Mutating a nanobody against an Aureimonas DUF465 protein

The target is a DUF465 domain-containing protein from unclassified Aureimonas: MADQEQASLRLQAARLRQEHTDFDAAIDAMERMGCDRLQIQRMKKKKLAVKDRLQDVEDQIIPDISA

The starting nanobody (both chains are numbered sequentially, with no antibody scheme): QVQLVESGGGLVQAGDSLRLSCAASGLTSSIIVMGWFRQAPGREREFVASITSGGGEFYGTDSVKGRFAISRDNAKNTMYLQMNSLKPEDTAVYYCAATVLLRGGRKSDYWGQGTQVTVSS

Nothing here was measured: every structure and every effect on binding is a computed prediction.

The first variant changed the binder's serine 50 to valine, in CDR2, where the serine only grazed the target's Ala26. Swapped into the starting design, the mutation did not alter predicted binding. Valine hardly reached Ala26 either, which probably explains the indifference, and a backbone hydrogen bond from binder Gly60 to target Gln39 disappeared. The starting design remained the current lead.

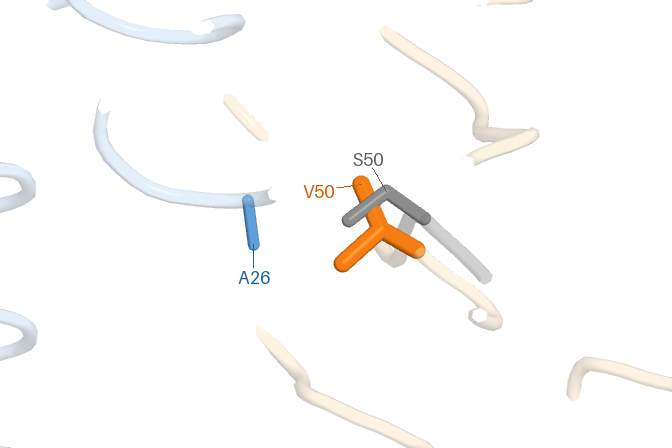
Serine 50 to valine beside Ala26, with the old side chain in gray, the new one in orange and target residues in blue. In every panel, a dashed line is a polar contact in that particular model; a bond that most other predictions lack is treated as absent in the text.

Next came glycine 54 to histidine, also in CDR2. The glycine lay just within reach of the target's Gln18 and Asp22. The prediction was no gain, no loss. Histidine leaned on Gln18 and hydrogen-bonded to it, but binder Gly56 lost its backbone hydrogen bond to Asp22, so one polar contact may simply have replaced another.

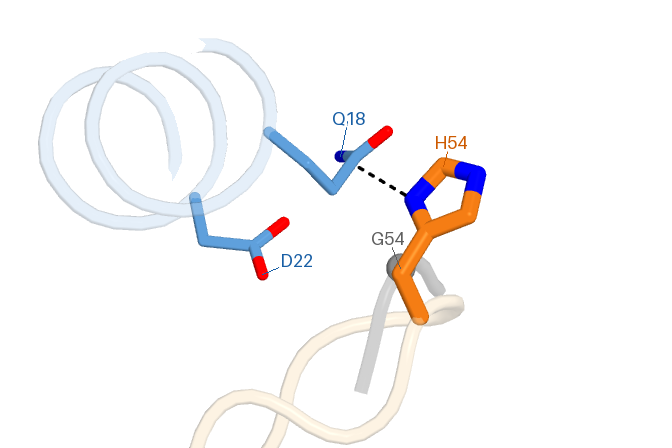
Glycine 54 to histidine, with target Gln18 and Asp22.

One variant combined glycine 54 to threonine, phenylalanine 58 to glutamine and lysine 107 to serine. Phe58, in CDR2, rested against the target's Asp22, Phe23, Ala26 and Met43. Lys107, in CDR3, formed a salt bridge with target Asp28 while lying against the similarly charged Arg32. Given all three, the binder was expected to bind no differently. Thr54 hydrogen-bonded to Gln18, Gln58 kept all of the phenylalanine's partners except Met43, and Ser107 had no lasting contact. Gains and losses may have cancelled, and none of these mutations was kept.

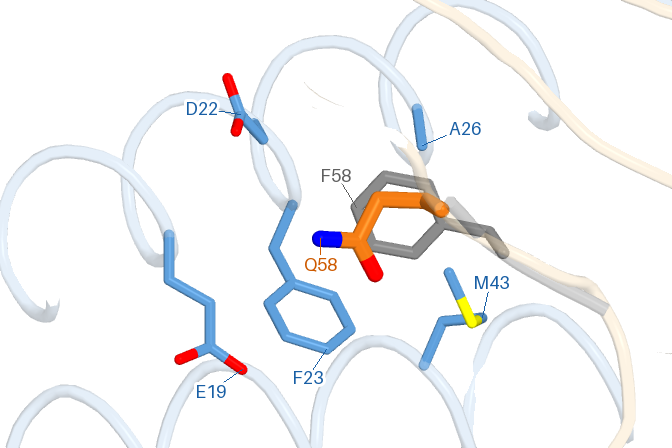
Phenylalanine 58 to glutamine, with target Glu19, Asp22, Phe23, Ala26 and Met43.

In CDR1, valine 33 to phenylalanine replaced a side chain that sat on the target's Ala25 and Ala29. This variant performed better in the prediction and became the current lead. The ring covered the same two alanines, and the binder's pose shifted: its framework Glu44 reached the backbone of target Asp36, while Thr52 and Gly56 lost their hydrogen bonds to Asp22. Alanines leave a shallow nonpolar patch on a helix, which a broad ring plausibly covers better than valine.

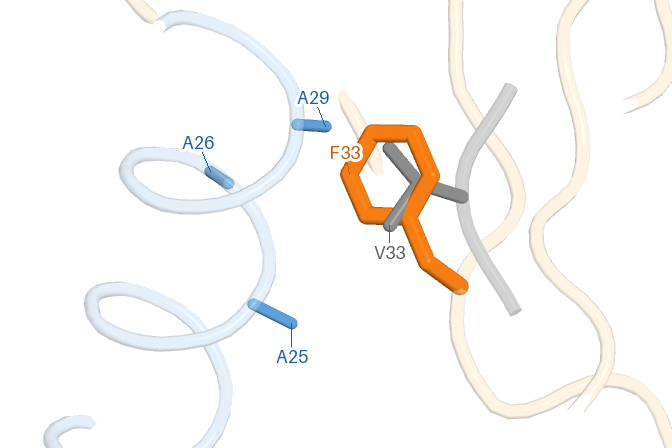
Valine 33 to phenylalanine, with target Ala25, Ala26 and Ala29.

Phenylalanine 58 to glutamate removed a ring that now touched the target's Phe23, Ala26 and Met43. Benchmarked against the current lead, it ranked equally for predicted binding and was set aside. Glutamate lay against Asp22 and Phe23, with its charge close to the acidic Glu19 and Asp22. That looks unfavorable, so the tie hints that phenylalanine was not an ideal fit either.

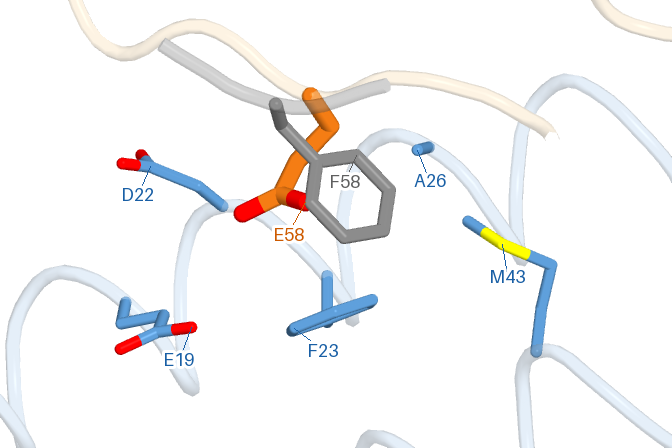
Phenylalanine 58 to glutamate, with target Glu19, Asp22, Phe23, Ala26 and Met43.

Next door in CDR2, glutamate 57 to isoleucine altered a residue with no persistent target contact. Swapped into the current lead, it boosted predicted binding and was carried forward. Isoleucine made no persistent contact either, but among other rearrangements, binder Thr52 and Gly56 regained their hydrogen bonds to Asp22. The effect was presumably indirect, perhaps from settling the loop or removing a negative charge near an acidic stretch of the target.

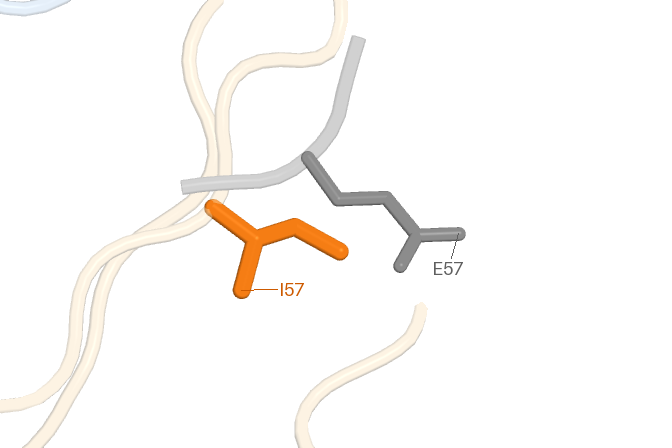
Glutamate 57 to isoleucine, with no target residue near enough to draw.

Then came phenylalanine 58 to leucine, with the ring contacting the target's Asp22, Phe23, Ala26 and Met43. This one was a keeper, predicted to bind better, and it became the current lead. Leucine touched only Asp22 and Phe23, but the binder's framework picked up contacts, Phe47 with target Met43 and Arg45 with target Cys35. A smaller hydrophobic side chain may have let the framework settle closer while still covering Phe23.

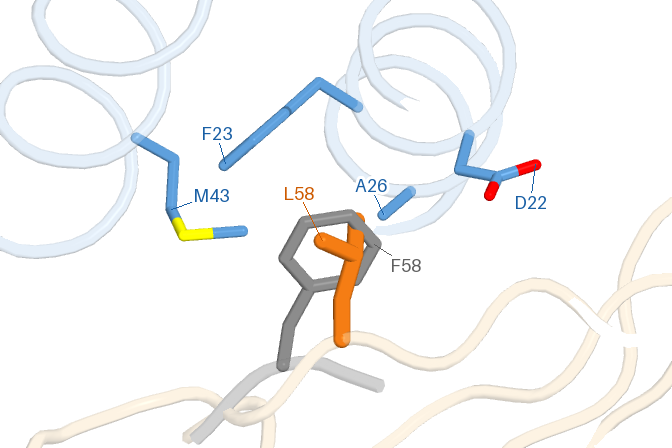
Phenylalanine 58 to leucine, with target Asp22, Phe23, Ala26 and Met43.

Phenylalanine 33 to glutamate, threonine 52 to phenylalanine and glycine 56 to tyrosine went in together. Phe33 had been lying on the target's Ala26 and Ala29, while in CDR2 Thr52 hydrogen-bonded to Asp22 and Gly56 skimmed that same residue. With these mutations, the binder was expected to bind far worse. Glu33 scarcely met the alanine patch, and Phe52 touched Asp22 without the hydrogen bond. Tyr56 gained a hydrogen bond to Glu19, but binder Ala97 and Asp109 came away from target Met33. Lost nonpolar contact is a plausible cause, though no single mutation can be blamed.

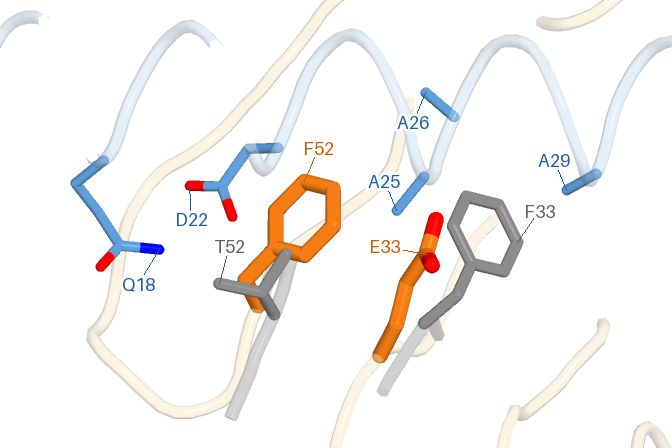
Phenylalanine 33 to glutamate and threonine 52 to phenylalanine, with target Gln18, Asp22, Ala25, Ala26 and Ala29.

Phenylalanine 33 to aspartate, on its own, took the same ring off Ala26 and Ala29. Against the target, it was predicted to perform worse than the current lead. Aspartate only brushed Ala25. A short, charged side chain likely leaves the alanines uncovered, and their methyl groups offer a carboxylate nothing in exchange for water.

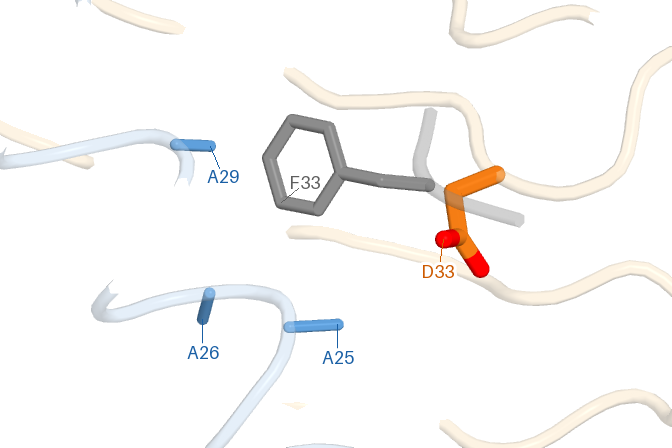
Phenylalanine 33 to aspartate, with target Ala25, Ala26 and Ala29.

At the base of CDR3, alanine 97 to proline changed a residue in contact with the target's Met33. It ranked level with the current lead for predicted binding, so alanine stayed. Proline touched the same methionine, and either small nonpolar residue seemed adequate.

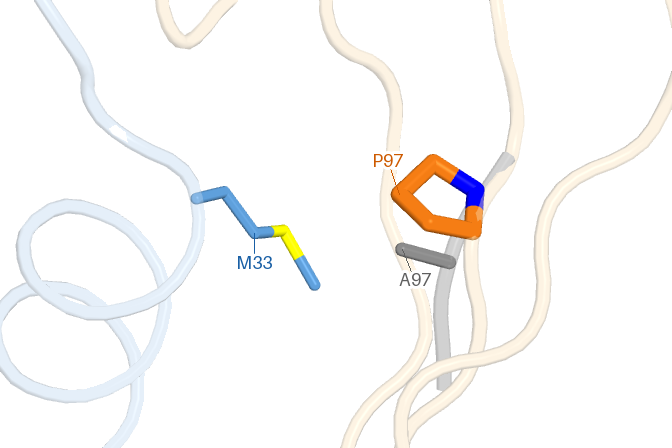
Alanine 97 to proline, with target Met33.

Another variant joined phenylalanine 33 to tryptophan with serine 108 to tyrosine and aspartate 109 to tyrosine, the latter two in CDR3. Phe33 covered Ala26 and Ala29, Ser108 had no regular partner, and Asp109 lay against the target's Arg32 and Met33, forming a salt bridge with the arginine. Put into the current lead, the trio boosted predicted binding, and all three were kept. Trp33 spanned Ala25, Ala26 and Ala29, while Tyr108 made no stable contact. Tyr109 lay along Asp28 and Arg32 and hydrogen-bonded to Asp28. Broader coverage of the helix may have outweighed the lost salt bridge, but the credit belongs to the set.

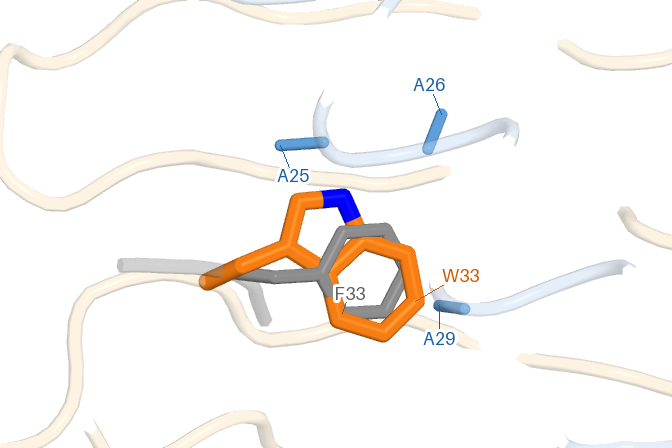
Phenylalanine 33 to tryptophan, with target Ala25, Ala26 and Ala29.

Glycine 56 to alanine, threonine 99 to tyrosine and tyrosine 109 to proline followed. Gly56 was just touching target Asp22, Thr99 in CDR3 was just touching Ala29, and Tyr109 engaged Asp28 and Arg32. This was one to drop, with far worse predicted binding. Tyr99 hydrogen-bonded to both Asp28 and Arg32, but Pro109 had almost no contact. Ala56 added nothing, and binder Thr52 lost its hydrogen bond to Asp22. The new bonds apparently could not make up for the losses, and proline may also have distorted the loop.

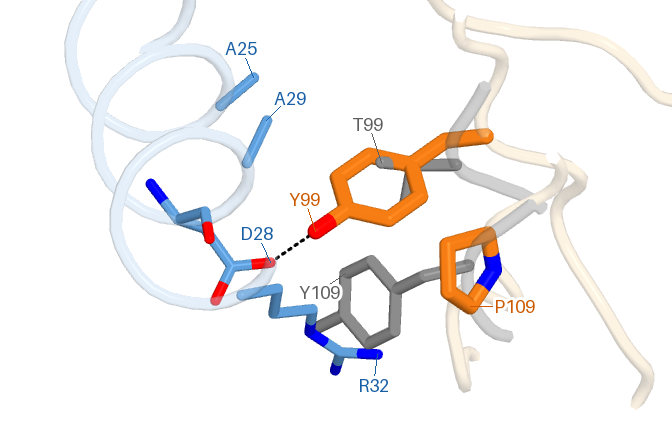
Threonine 99 to tyrosine and tyrosine 109 to proline, with target Ala25, Asp28, Ala29 and Arg32.

Tyrosine 109 to asparagine tested the residue on Asp28 and Arg32 by itself. Given asparagine, the binder was expected to bind worse. The new side chain touched the target's Arg32 and Met33 and no longer reached Asp28. A small polar amide is probably a poor partner for methionine and the hydrocarbon stem of arginine.

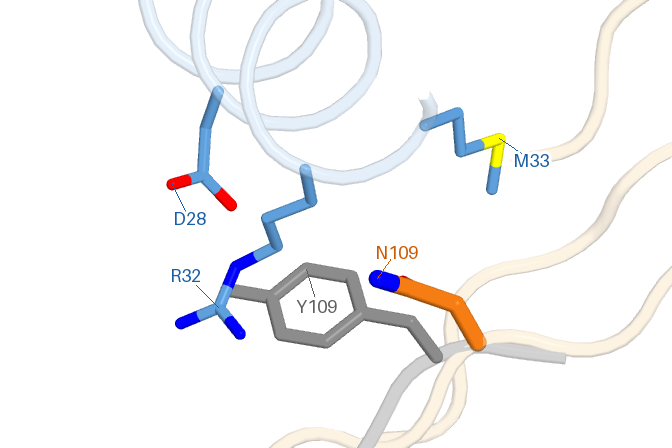
Tyrosine 109 to asparagine, with target Asp28, Arg32 and Met33.

Back in CDR2, leucine 58 to tyrosine replaced the side chain resting on the target's Asp22 and Phe23. In the prediction it performed worse than the current lead. Tyrosine kept both partners and added Glu19, so lost contacts do not explain the result. Together with leucine's earlier advantage over phenylalanine, it suggests that an aromatic ring is too bulky here.

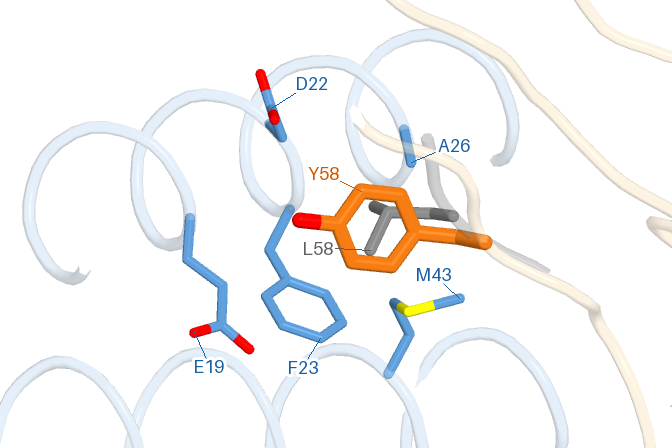
Leucine 58 to tyrosine, with target Glu19, Asp22, Phe23, Ala26 and Met43.

Tyrosine 109 to leucine again removed the ring that lay on Arg32 and hydrogen-bonded to Asp28. Benchmarked against the current lead, it ranked equally for predicted binding, and tyrosine was retained. Leucine contacted Arg32 and Met33, while binder Lys107 lost its salt bridge to Asp28. Since asparagine had the same partners and fared worse, nonpolar surface seems to matter more at this position than the hydrogen bond.

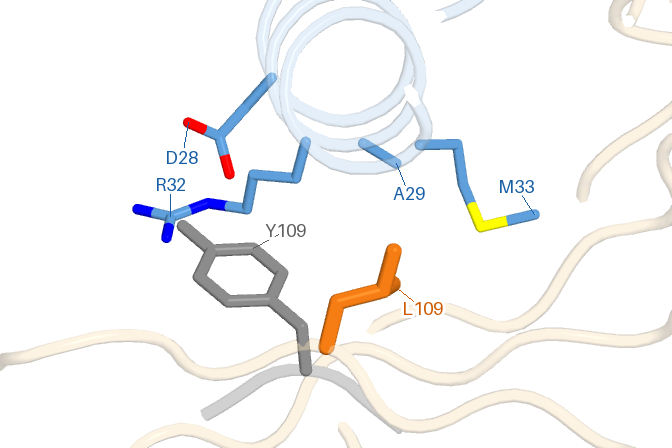
Tyrosine 109 to leucine, with target Asp28, Ala29, Arg32 and Met33.

Tryptophan 33 to histidine shrank the ring covering the target's Ala25, Ala26 and Ala29. Swapped into the current lead, it left predicted binding about the same and was not adopted. Histidine still covered Ala25 and Ala26. A flat ring of modest size may be enough, which also cautions against crediting tryptophan for the earlier triple mutant's gain.

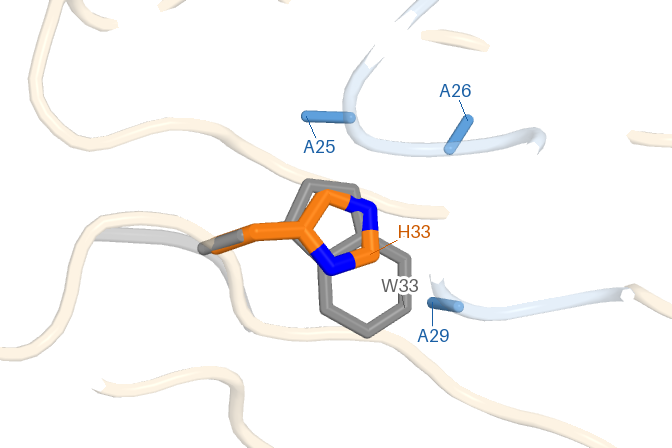
Tryptophan 33 to histidine, with target Ala25, Ala26 and Ala29.

Glycine 56 to histidine, isoleucine 57 to tyrosine and tyrosine 109 to glutamine were tried together. Gly56 and Ile57 both grazed target Asp22, and Tyr109 held Asp28 and Arg32. The variant was dropped, as it was predicted to bind far worse. His56 met Gln18, Tyr57 found no steady partner, and Gln109 touched Ala29 and Arg32. The Tyr109 hydrogen bond and the Lys107 salt bridge to Asp28 both vanished. An amide at 109 had already hurt, but the CDR2 mutations may have contributed too.

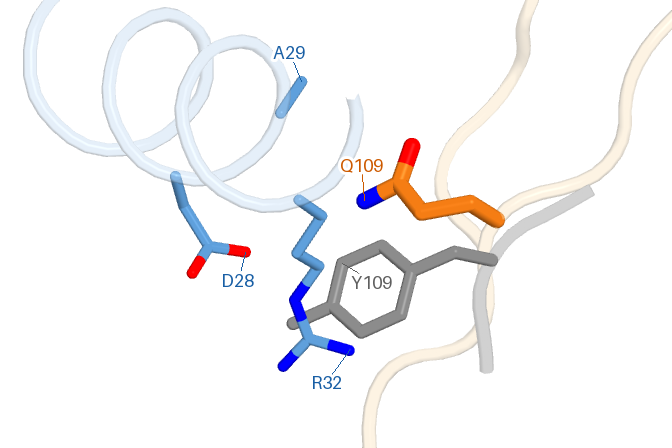
Tyrosine 109 to glutamine, with target Asp28, Ala29 and Arg32.

Glycine 56 to proline changed only the residue skimming target Asp22. With proline there, the binder was expected to bind worse. Proline gained contact with Gln18 and Asp22, so the cost more likely came from the backbone. This turn may need a shape that glycine adopts easily, which would fit the poor showing of every variant that replaced it.

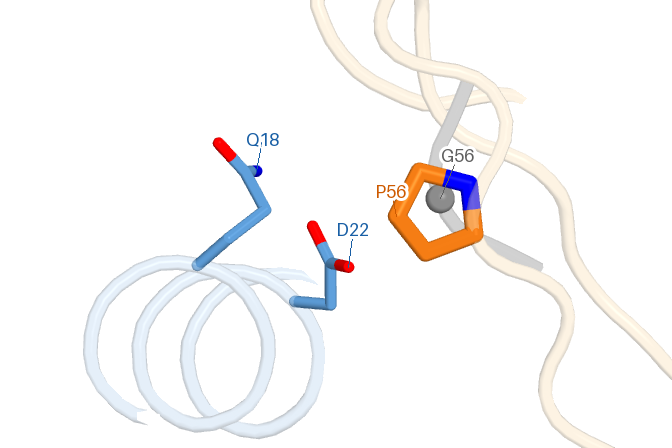
Glycine 56 to proline, with target Gln18 and Asp22.

Leucine 58 to aspartate exchanged the side chain on Asp22 and Phe23 for an acid. Against the target, it was predicted to perform far worse than the current lead. Aspartate touched only Phe23, and binder Arg45 lost contact with target Cys35. It probably put a charge against a hydrophobic ring in an already acidic neighborhood. Glutamate had been tolerated, but it is longer and was compared with phenylalanine in an earlier design.

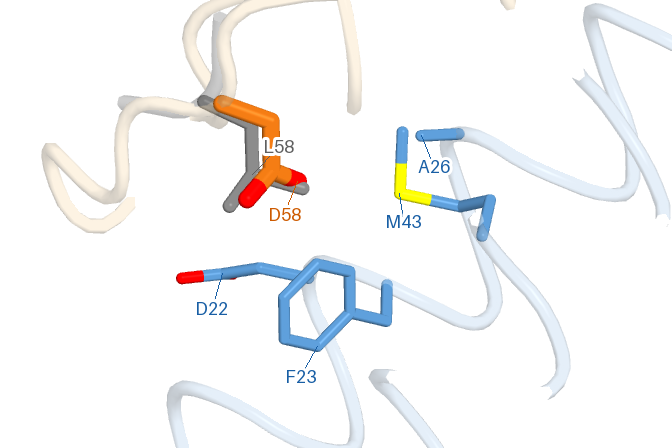
Leucine 58 to aspartate, with target Asp22, Phe23, Ala26 and Met43.

The best design overall carried valine 33 to tryptophan, glutamate 57 to isoleucine, phenylalanine 58 to leucine, serine 108 to tyrosine and aspartate 109 to tyrosine. It had a confidently modelled interface and was predicted to bind far better than the start.

Its sequence was: QVQLVESGGGLVQAGDSLRLSCAASGLTSSIIWMGWFRQAPGREREFVASITSGGGILYGTDSVKGRFAISRDNAKNTMYLQMNSLKPEDTAVYYCAATVLLRGGRKYYYWGQGTQVTVSS

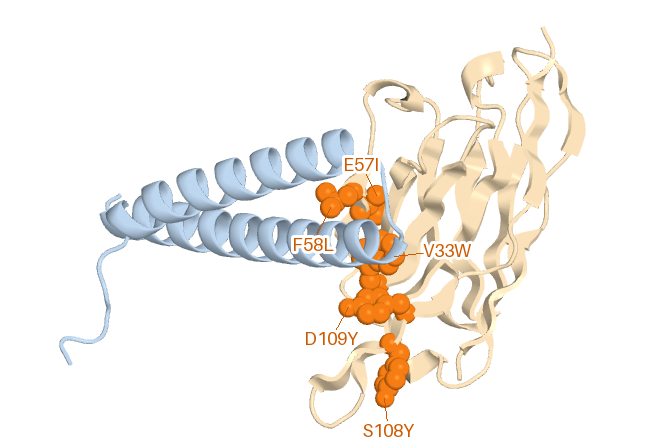
The whole final complex, with the target in pale blue, the binder in pale orange and the side chains that differ from the start as orange spheres.

For this target, the predictions favor well-fitted, mostly nonpolar coverage of the helix running from Asp22 to Met33. On the binder, that means a ring at 33 over the target's three alanines, a compact hydrophobe such as leucine at 58 against Phe23, and tyrosine or leucine at 109 along Arg32. Isoleucine is preferred to glutamate at 57, despite making little contact.

The rest of the modelled interface comes from the binder's framework, where Phe37, Arg45, Phe47 and Trp111 together cover the target's Met30, Met33, Cys35 and Met43, although these were never mutated. Binder Thr52 and Lys107 supply polar links to target Asp22 and Asp28. The predictions argue against acids at 33, aspartate or aromatic rings at 58, small polar residues at 109 and replacing Gly56, and they gave no reward for new hydrogen bonds to Gln18 at the edge of the site.